# Mutating a nanobody against acylphosphatase

The target is acylphosphatase from an Elusimicrobiota bacterium, possibly a single domain of the protein.

Target sequence: MGETLICVRIIVKGRVQGIGYRWFVQEIAQQENICGYVKNNIDGSVEIVAESYQKTNIDRFIQRIKTEHDYAIIKDIEVQPLPPKNYKNFKILF

Starting nanobody, numbered sequentially rather than by an antibody scheme: QVQLVESGGRLVQTGGSLRLSCAASGDTFSLKAMGWFRQAPGKEREFVAAIRLSSGTPYYADSVAGRFTISRDNAKNTVALQMNSLKPEDTAIYYCAASLKRYLSGRSAYWGQGTQVTVSS

The predicted pose of the binder on its target:
């Protein structure tokens, strides 16, 4: 029970909107047991909050969202730590 | 192997409606998602809608949400895209896609040959 909940904000820049990317991110999050959310920002980027007790799950999640969508062109990914919020699922926000 | 055949594309007027269909054949038992992409002249292929075959949960691109409805008939291995309130910017070749994963990706998706939709002023 001493595990630490890890939460990060991920900003994905590039051609990442209008291509089913948020649905794809949600599916990868479910497979990697990530809680949090994904949304489209007005500036064209995609914002993701990813939370897990397992850092390795977060690392795999980030790698998969960078590489597995063949229509996305990812120019930059920014990852910043966040305080944990104890999300219970992974949602697409509008 | 899975084969996808689209049908239903035609010329319609702005504000009109159109229903596309996609029939899957072959080794369809393992398909988990089906859906639609489109490609307008001079533009890259873009996601339109998808449905998770196990649950029927639909997902839509923001540009078509509220106007298009995707549905499935697993007994016939088909999905349909009901397109309402059509606009000239909906003009494109519409491609059916299917996947062994719960999401659509070009690396894991099967593709049809496409059906043309043209929306006139």
């Amino acid at each position: 029970m001493g595990e630490t909940l890890i939460c990060v904000r991920i900003i994905v820049k590039g051609r990442v909107q209008g291509i089913g990317y948020r649905w794809f991110v949600q599916e990868i999050a479910q497979q990697e047991n990530i809680c949090g959310y994904v949304k489209n920002n007005i500036d064209g980027s995609v914002e993701i909050v990813a939370e897990s007790y397992q850092k390795t799950n977060i690392d795999r999640f980030i790698q998969r969202i960078k590489t597995e969508h063949d229509y996305a062109i990812i120019k930059d990914i920014e990852v910043q730590p966040l305080p944990p919020k104890n999300y219970k699922n992974f949602k697409i926000l509008f | 192997q899975v084969q996808l055949v689209e049908s239903g594309g035609r010329l319609v007027q702005t504000g009109g409606s159109l229903r596309l269909s996609c029939a899957a054949s072959g080794d369809t038992f393992s398909l988990k998602a089906m859906g639609w992409f489109r490609q307008a002249p001079g533009k890259e292929r873009e996601f339109v809608a998808a449905i998770r075959l196990s649950s029927g949960t639909p997902y839509y691109a923001d540009s078509v949400a509220g106007r298009f409805t995707i549905s499935r008939d697993n007994a016939k291995n088909t999905v349909a895209l009901q397109m309402n309130s059509l606009k000239p910017e909906d003009t494109a070749i519409y491609y059916c896609a299917a996947s062994l994963k719960r999401y659509l990706s070009g690396r894991s998706a099967y593709w049809g040959q496409g059906t043309q939709v043209t929306v006139s002023s």

All structures and binding effects here are predictions from computer models, not measurements.

## Round 1: R52K/L104Y

In the starting nanobody, our first parent, Arg52 of CDR2 forms a salt bridge with target Glu27, and Leu104 of CDR3 rests on target Trp23. What do lysine and tyrosine do in their places?

Result: Predicted affinity decreases, so the parent stays. The variant cannot be placed reliably on the target. Lysine keeps the charge but lacks arginine's broad hydrogen-bonding group, while tyrosine adds bulk; either could matter.

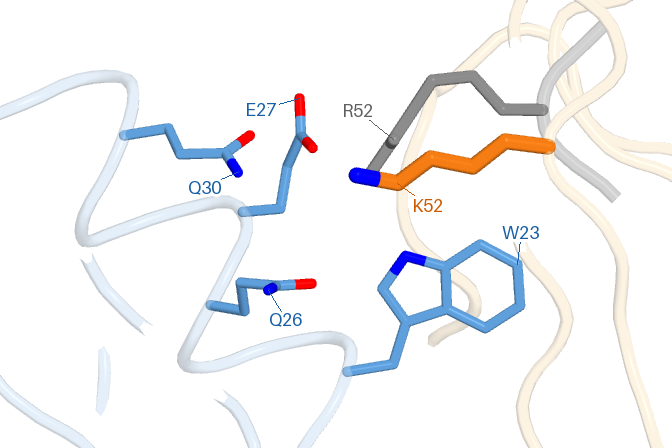
R52K near target Trp23 and Glu27, with the old side chain gray, the new one orange and target residues blue. Here and below, any dashes link polar atoms that lie close in one sampled model; the text counts only contacts that most of the models share.

## Round 2: A50V/R102Y

Binder Ala50 lies against target Trp23, and binder Arg102 both packs and pairs its charge with target Glu27. How do valine and tyrosine compare?

Result: The pair is predicted to impair binding and is dropped. Its position on the target is uncertain. Valine may crowd the tryptophan, and tyrosine cannot form a salt bridge.

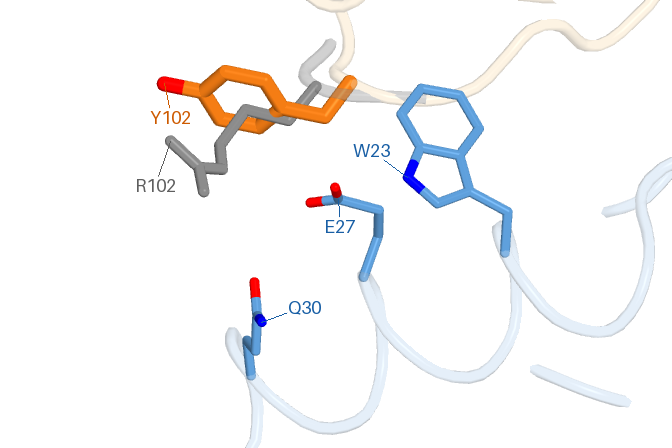
R102Y with target Trp23, Glu27 and Gln30.

## Round 3: K101I

Lys101 in CDR3 makes no lasting contact with the target. What happens when it becomes hydrophobic?

Result: The predicted effect is negative, and lysine stays. No dependable binding geometry emerges. The contacts offer no explanation, though loop shape or overall charge might be involved.

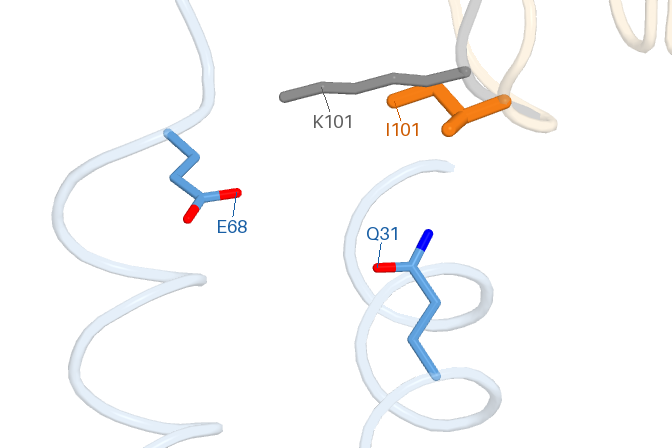
K101I with target Gln31 and Glu68.

## Round 4: R52P/Y103F

Binder Arg52 pairs with target Glu27, while binder Tyr103 leans on target Phe24 and Glu27. What follows from proline at the first site and phenylalanine at the second?

Result: This combination is predicted to destabilize the complex and is discarded. The model settles on no clear arrangement. Proline removes the charge and constrains the backbone, and phenylalanine lacks the hydroxyl; their effects cannot be separated.

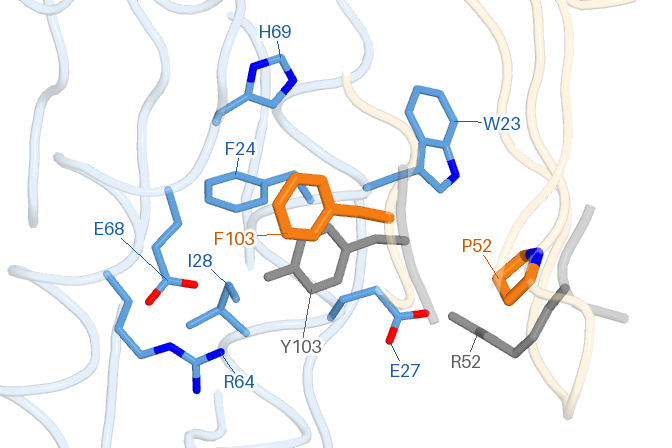
R52P/Y103F with target Trp23, Phe24 and Glu27.

## Round 5: R52Y/Y59V

Near the Arg52 salt bridge, binder Tyr59 hydrogen-bonds to target Trp23 and Gln26 and packs against Trp23 and Ile92. How does CDR2 respond to tyrosine at 52 and valine at 59?

Result: Predicted affinity falls, leaving the parent in place. The docking is unresolved. The charge pair with target Glu27 is no longer possible, and valine is probably too short to cover the same surface as a ring.

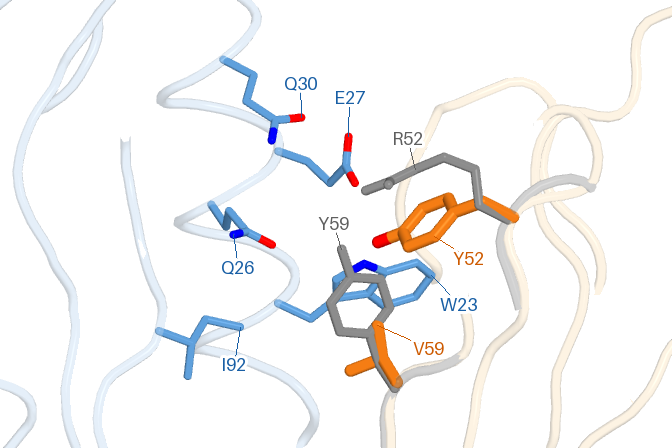
R52Y/Y59V laid onto the parent's pose, with target Trp23, Gln26, Glu27 and Ile92.

## Round 6: Y59F/G106P

Binder Tyr59 hydrogen-bonds to target Trp23 and Gln26, and Gly106 in CDR3 only grazes target Asp70. What comes of removing the hydroxyl and replacing the glycine with proline?

Result: The pair is predicted to improve binding and becomes the parent. Phe59 gives up the hydrogen bonds but nestles against target Arg22, Trp23, Ile92 and Phe94. Pro106 packs on target Tyr71, and binder Ser105 gains a hydrogen bond to the Asp70 backbone. Better nonpolar packing, a stiffer loop or both may be responsible.

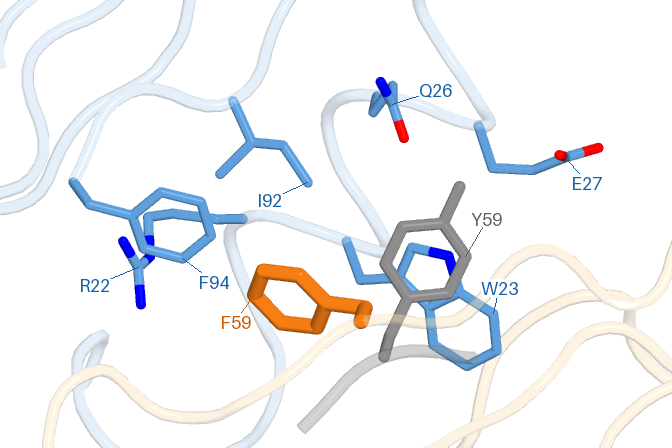
Y59F with target Arg22, Trp23, Ile92 and Phe94.

## Round 7: A33G/Y103F

Ala33 in CDR1 touches target Trp23, and binder Tyr103 now lies against target Trp23, Phe24 and Glu27. What is the effect of trimming a methyl and a hydroxyl?

Result: Predicted affinity drops sharply, and neither mutation is kept. The variant has no trustworthy placement. Glycine may leave a gap beside the tryptophan. Y103F has now appeared in two unfavorable pairs, but never alone.

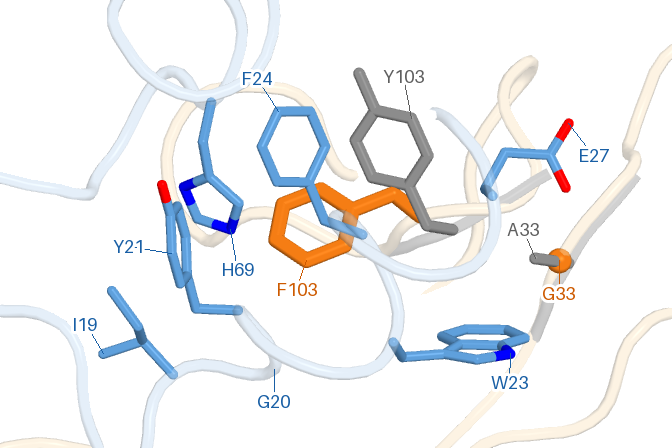
A33G/Y103F laid onto the parent's pose, with target Trp23, Phe24 and Glu27.

## Round 8: S54N/L104I

Binder Ser54 has no persistent target contact, and Leu104 now only brushes target Ile19, Trp23 and His69. Do asparagine and isoleucine make a difference?

Result: The predicted effect is positive, making this the new parent. Asn54 still finds no regular partner, and Ile104 makes the same light touches. The contacts do not explain the gain, although branched isoleucine might steady the loop.

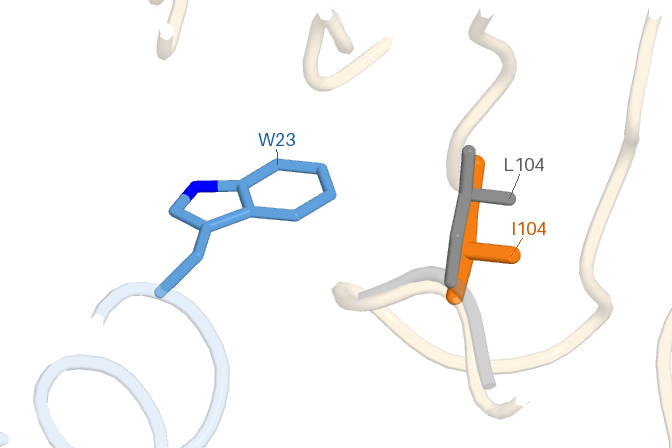
L104I beside target Trp23.

## Round 9: I104T/R107F

Binder Ile104 skims target Ile19, Trp23 and His69. Binder Arg107 packs on target Asp70 and hydrogen-bonds with it, using backbone atoms on both sides. How do threonine and phenylalanine fare?

Result: The pair is predicted to destabilize the complex severely and is set aside. Thr104 packs on target Trp23, and Phe107 on Asp70 and Tyr71, but the bonds from 107 disappear, as does the one from binder Ser105 to the Asp70 backbone. The added packing probably cannot repay those losses.

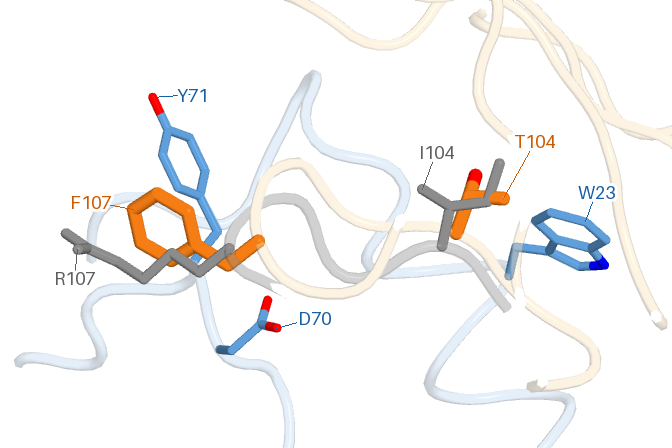
I104T/R107F with target Trp23, Asp70 and Tyr71.

## Round 10: F59Y/P106D

Binder Phe59 sits among target Arg22, Trp23, Ile92 and Phe94, and Pro106 meets target Tyr71. What if tyrosine returns at 59 while 106 becomes aspartate?

Result: Predicted affinity decreases greatly, so the parent stands. No convincing complex is found. Aspartate may be repelled by target Asp70 and frees the backbone that proline restrained; the restored hydroxyl could also contribute.

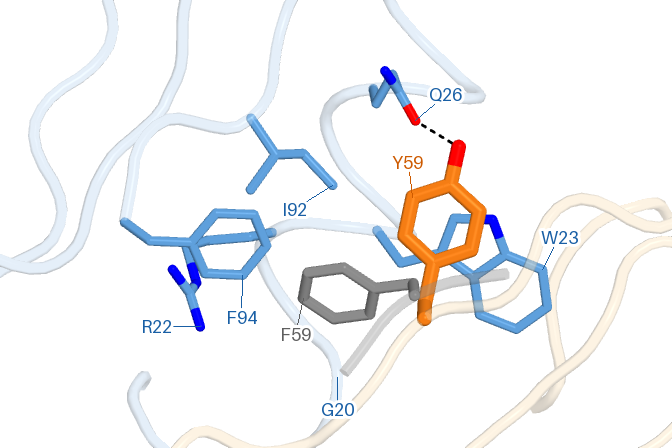
F59Y with target Arg22, Trp23, Gln26, Ile92 and Phe94.

## Round 11: F59L/Y103Q

The binder's Phe59 and Tyr103 both pack on target Trp23, with Tyr103 also reaching Phe24 and Glu27. How do nonaromatic side chains behave here?

Result: The predicted effect is strongly negative, and both rings are retained. The variant's orientation is uncertain. Leucine and glutamine may lack the broad, flat faces that suit this aromatic patch.

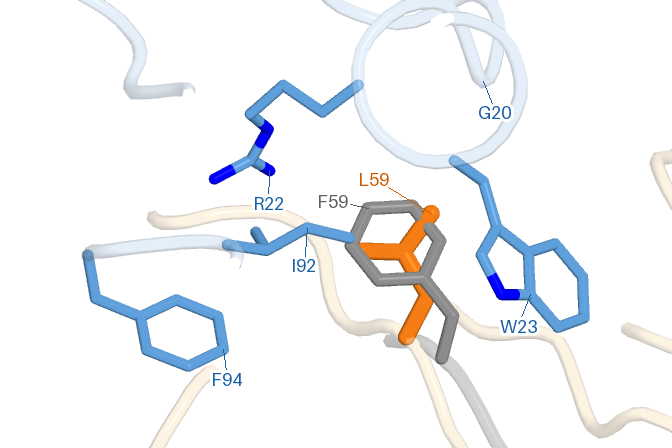
F59L with target Arg22, Trp23, Ile92 and Phe94.

## Round 12: L31T

Leu31 in CDR1 has no consistent partner on the target. Does a smaller, polar residue change anything?

Result: Predicted affinity is essentially unchanged, and the parent keeps leucine. Thr31 also stays clear of the target, as fits a position outside the interface.

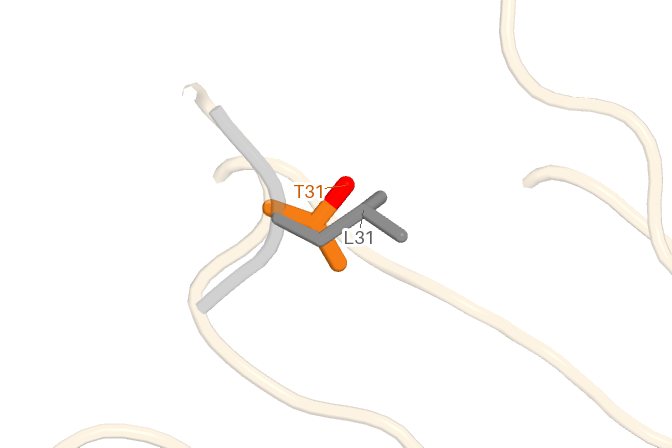
L31T, with no target residue close enough to draw.

## Round 13: I104Y/S108L

Binder Ile104 lightly touches target Ile19, Trp23 and His69, while Ser108 hydrogen-bonds to target Asp70 through backbone and side chain. What do larger residues do at these sites?

Result: They are predicted to impair binding substantially and are not adopted. The model cannot place the nanobody with confidence. Leucine has no hydroxyl to offer the aspartate, and tyrosine may be too bulky, as it may have been in round 1.

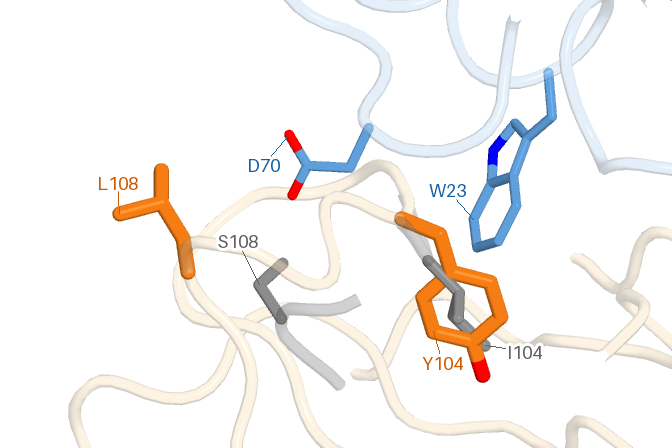
I104Y/S108L with target Trp23 and Asp70.

## Round 14: R107S

Binder Arg107 holds target Asp70 through packing and backbone-mediated hydrogen bonds. How does a small polar side chain compare?

Result: Serine is predicted to destabilize the complex greatly, so arginine stays. Ser107 shows the same kinds of contact with Asp70, which leaves the large loss unexplained.

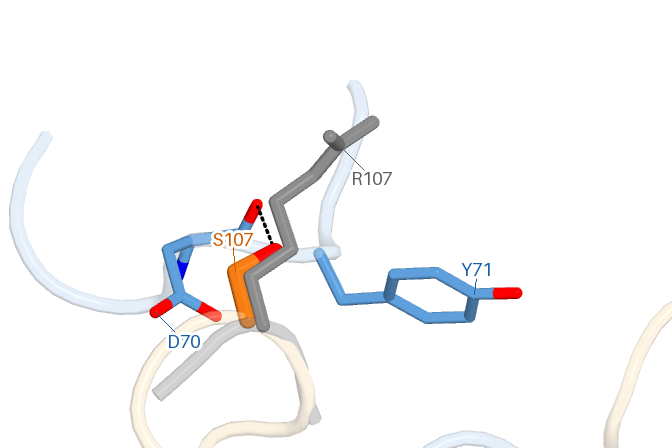
R107S with target Asp70 and Tyr71.

## Round 15: R52N/P106D

Binder Arg52 now packs on target Trp23 as well as pairing with Glu27, and Pro106 rests on target Tyr71. What do asparagine and aspartate bring?

Result: Predicted affinity falls steeply, and the parent is unchanged. No reliable binding mode appears. Removing a positive charge near target Glu27 and adding a negative one near Asp70 could both be costly.

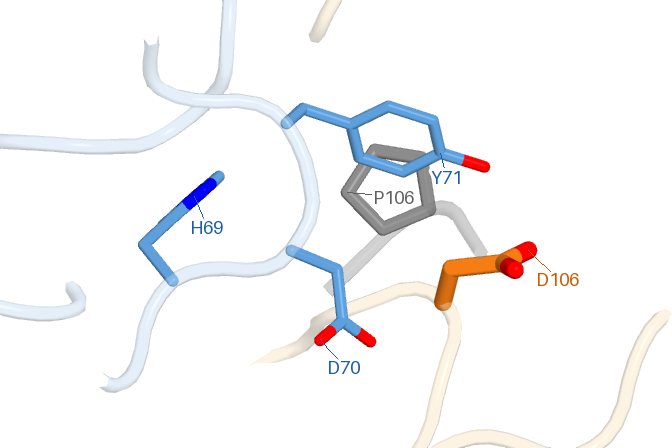
P106D with target His69, Asp70 and Tyr71.

## Round 16: R52T/I104N

Binder Arg52 engages target Trp23 and Glu27, and Ile104 makes glancing contact with Ile19, Trp23 and His69. How do short, neutral, polar replacements perform?

Result: The predicted effect is large and negative, so neither is carried forward. The geometry is again undetermined. Threonine cannot replace the salt bridge, and asparagine may suit the largely nonpolar surroundings poorly.

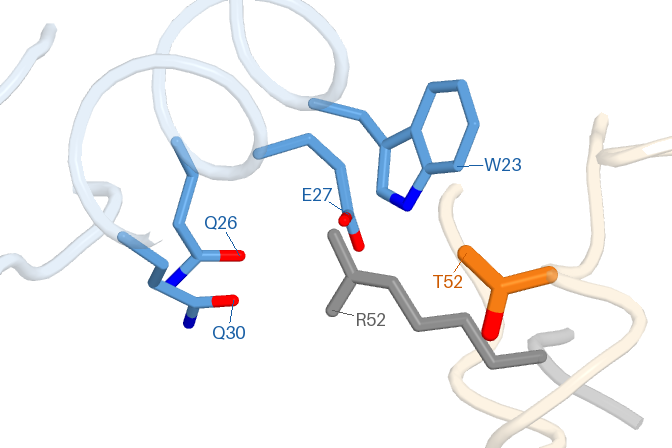
R52T with target Trp23, Gln26, Glu27 and Gln30.

## Round 17: P106Y

Binder Pro106 packs against target Tyr71. What happens with an aromatic ring in its place?

Result: Tyrosine is predicted to impair binding, and proline remains. Tyr106 packs on target Ile19 and Tyr71, and its backbone bonds to Asp70, but binder Ser105 loses its hydrogen bond to the Asp70 backbone. Proline's hold on the loop's shape may be worth more than extra contact.

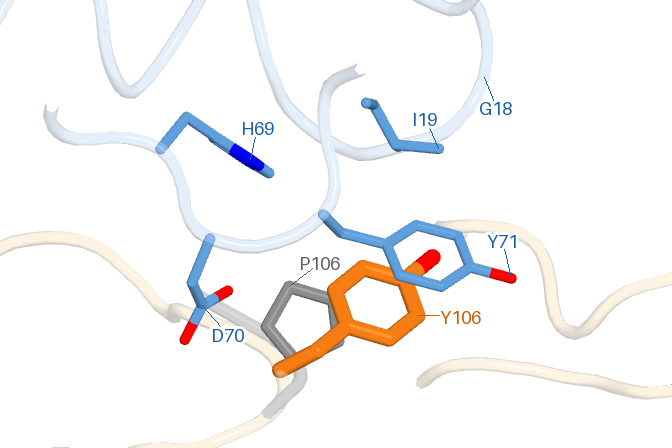
P106Y with target Ile19, Asp70 and Tyr71.

## Round 18: R107N

Binder Arg107 still packs on and hydrogen-bonds with target Asp70. What does a neutral amide do here?

Result: Predicted affinity increases, and the variant becomes the parent. Asn107 preserves the same interactions, so positive charge appears unnecessary. Serine preserved them too, and the contacts do not reveal why the two differ.

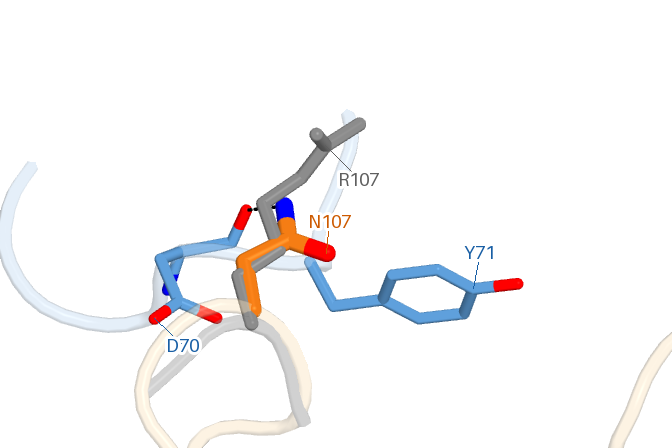
R107N with target Asp70 and Tyr71.

## Round 19: T57G/N107R

Thr57 in CDR2 has no regular target contact, and binder Asn107 bonds to target Asp70. What follows when glycine enters at 57 and arginine returns at 107?

Result: The pair is predicted to stabilize the complex and becomes the parent. Arg107 keeps the Asp70 interactions, though it lies near the like charge of target Arg15. Gly57 makes no lasting contact. Since only T57G distinguishes this design from the round 8 parent, glycine is the likely source of the gain, perhaps by letting CDR2 relax.

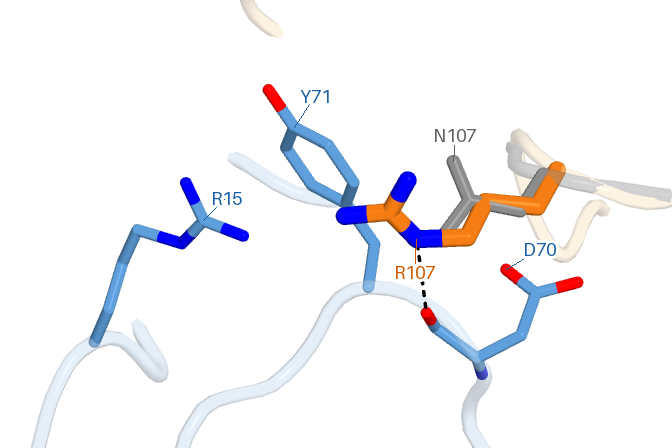
N107R with target Arg15, Asp70 and Tyr71.

## The best design

The round 19 design, S54N/T57G/Y59F/L104I/G106P relative to the start, is best overall. It is predicted to bind far better than the starting nanobody, and its interface is modelled with confidence.

Final sequence: QVQLVESGGRLVQTGGSLRLSCAASGDTFSLKAMGWFRQAPGKEREFVAAIRLNSGGPFYADSVAGRFTISRDNAKNTVALQMNSLKPEDTAIYYCAASLKRYISPRSAYWGQGTQVTVSS

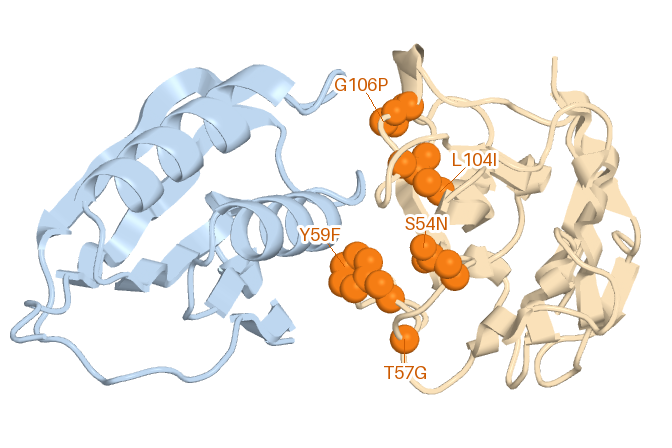
The whole final complex, with the target pale blue, the binder pale orange and side chains that differ from the start as orange spheres.

## What the predictions favor

Target Trp23 anchors the interface. The predictions favor surrounding it with small alanines at binder positions 33 and 50 and aromatic rings at 59 and 103, with Phe59 extending to target Ile92 and Phe94. Binder Arg52 and Arg102 complement target Glu27. These preferences come from paired mutations, so individual contributions remain uncertain.

Around target Asp70 and Tyr71, the favored CDR3 has isoleucine at 104, proline at 106, hydrogen-bonding serines at 105 and 108, and asparagine or arginine at 107. Glycine at binder position 57 appears to help indirectly.

The untested framework contacts persist: binder Glu44 and Asp62 pair with target Arg15 and Arg22, while binder Phe47 bonds backbone to backbone with Gly18 and packs on Ile19 and Gly20.

The predictions argue against removing the binder's arginines facing Glu27, losing the rings beside Trp23, placing an acid near Asp70, or trading the loop's hydrogen bonds for bulk. They also disfavor isoleucine at binder position 101 and serine at 107, for reasons the contacts do not show.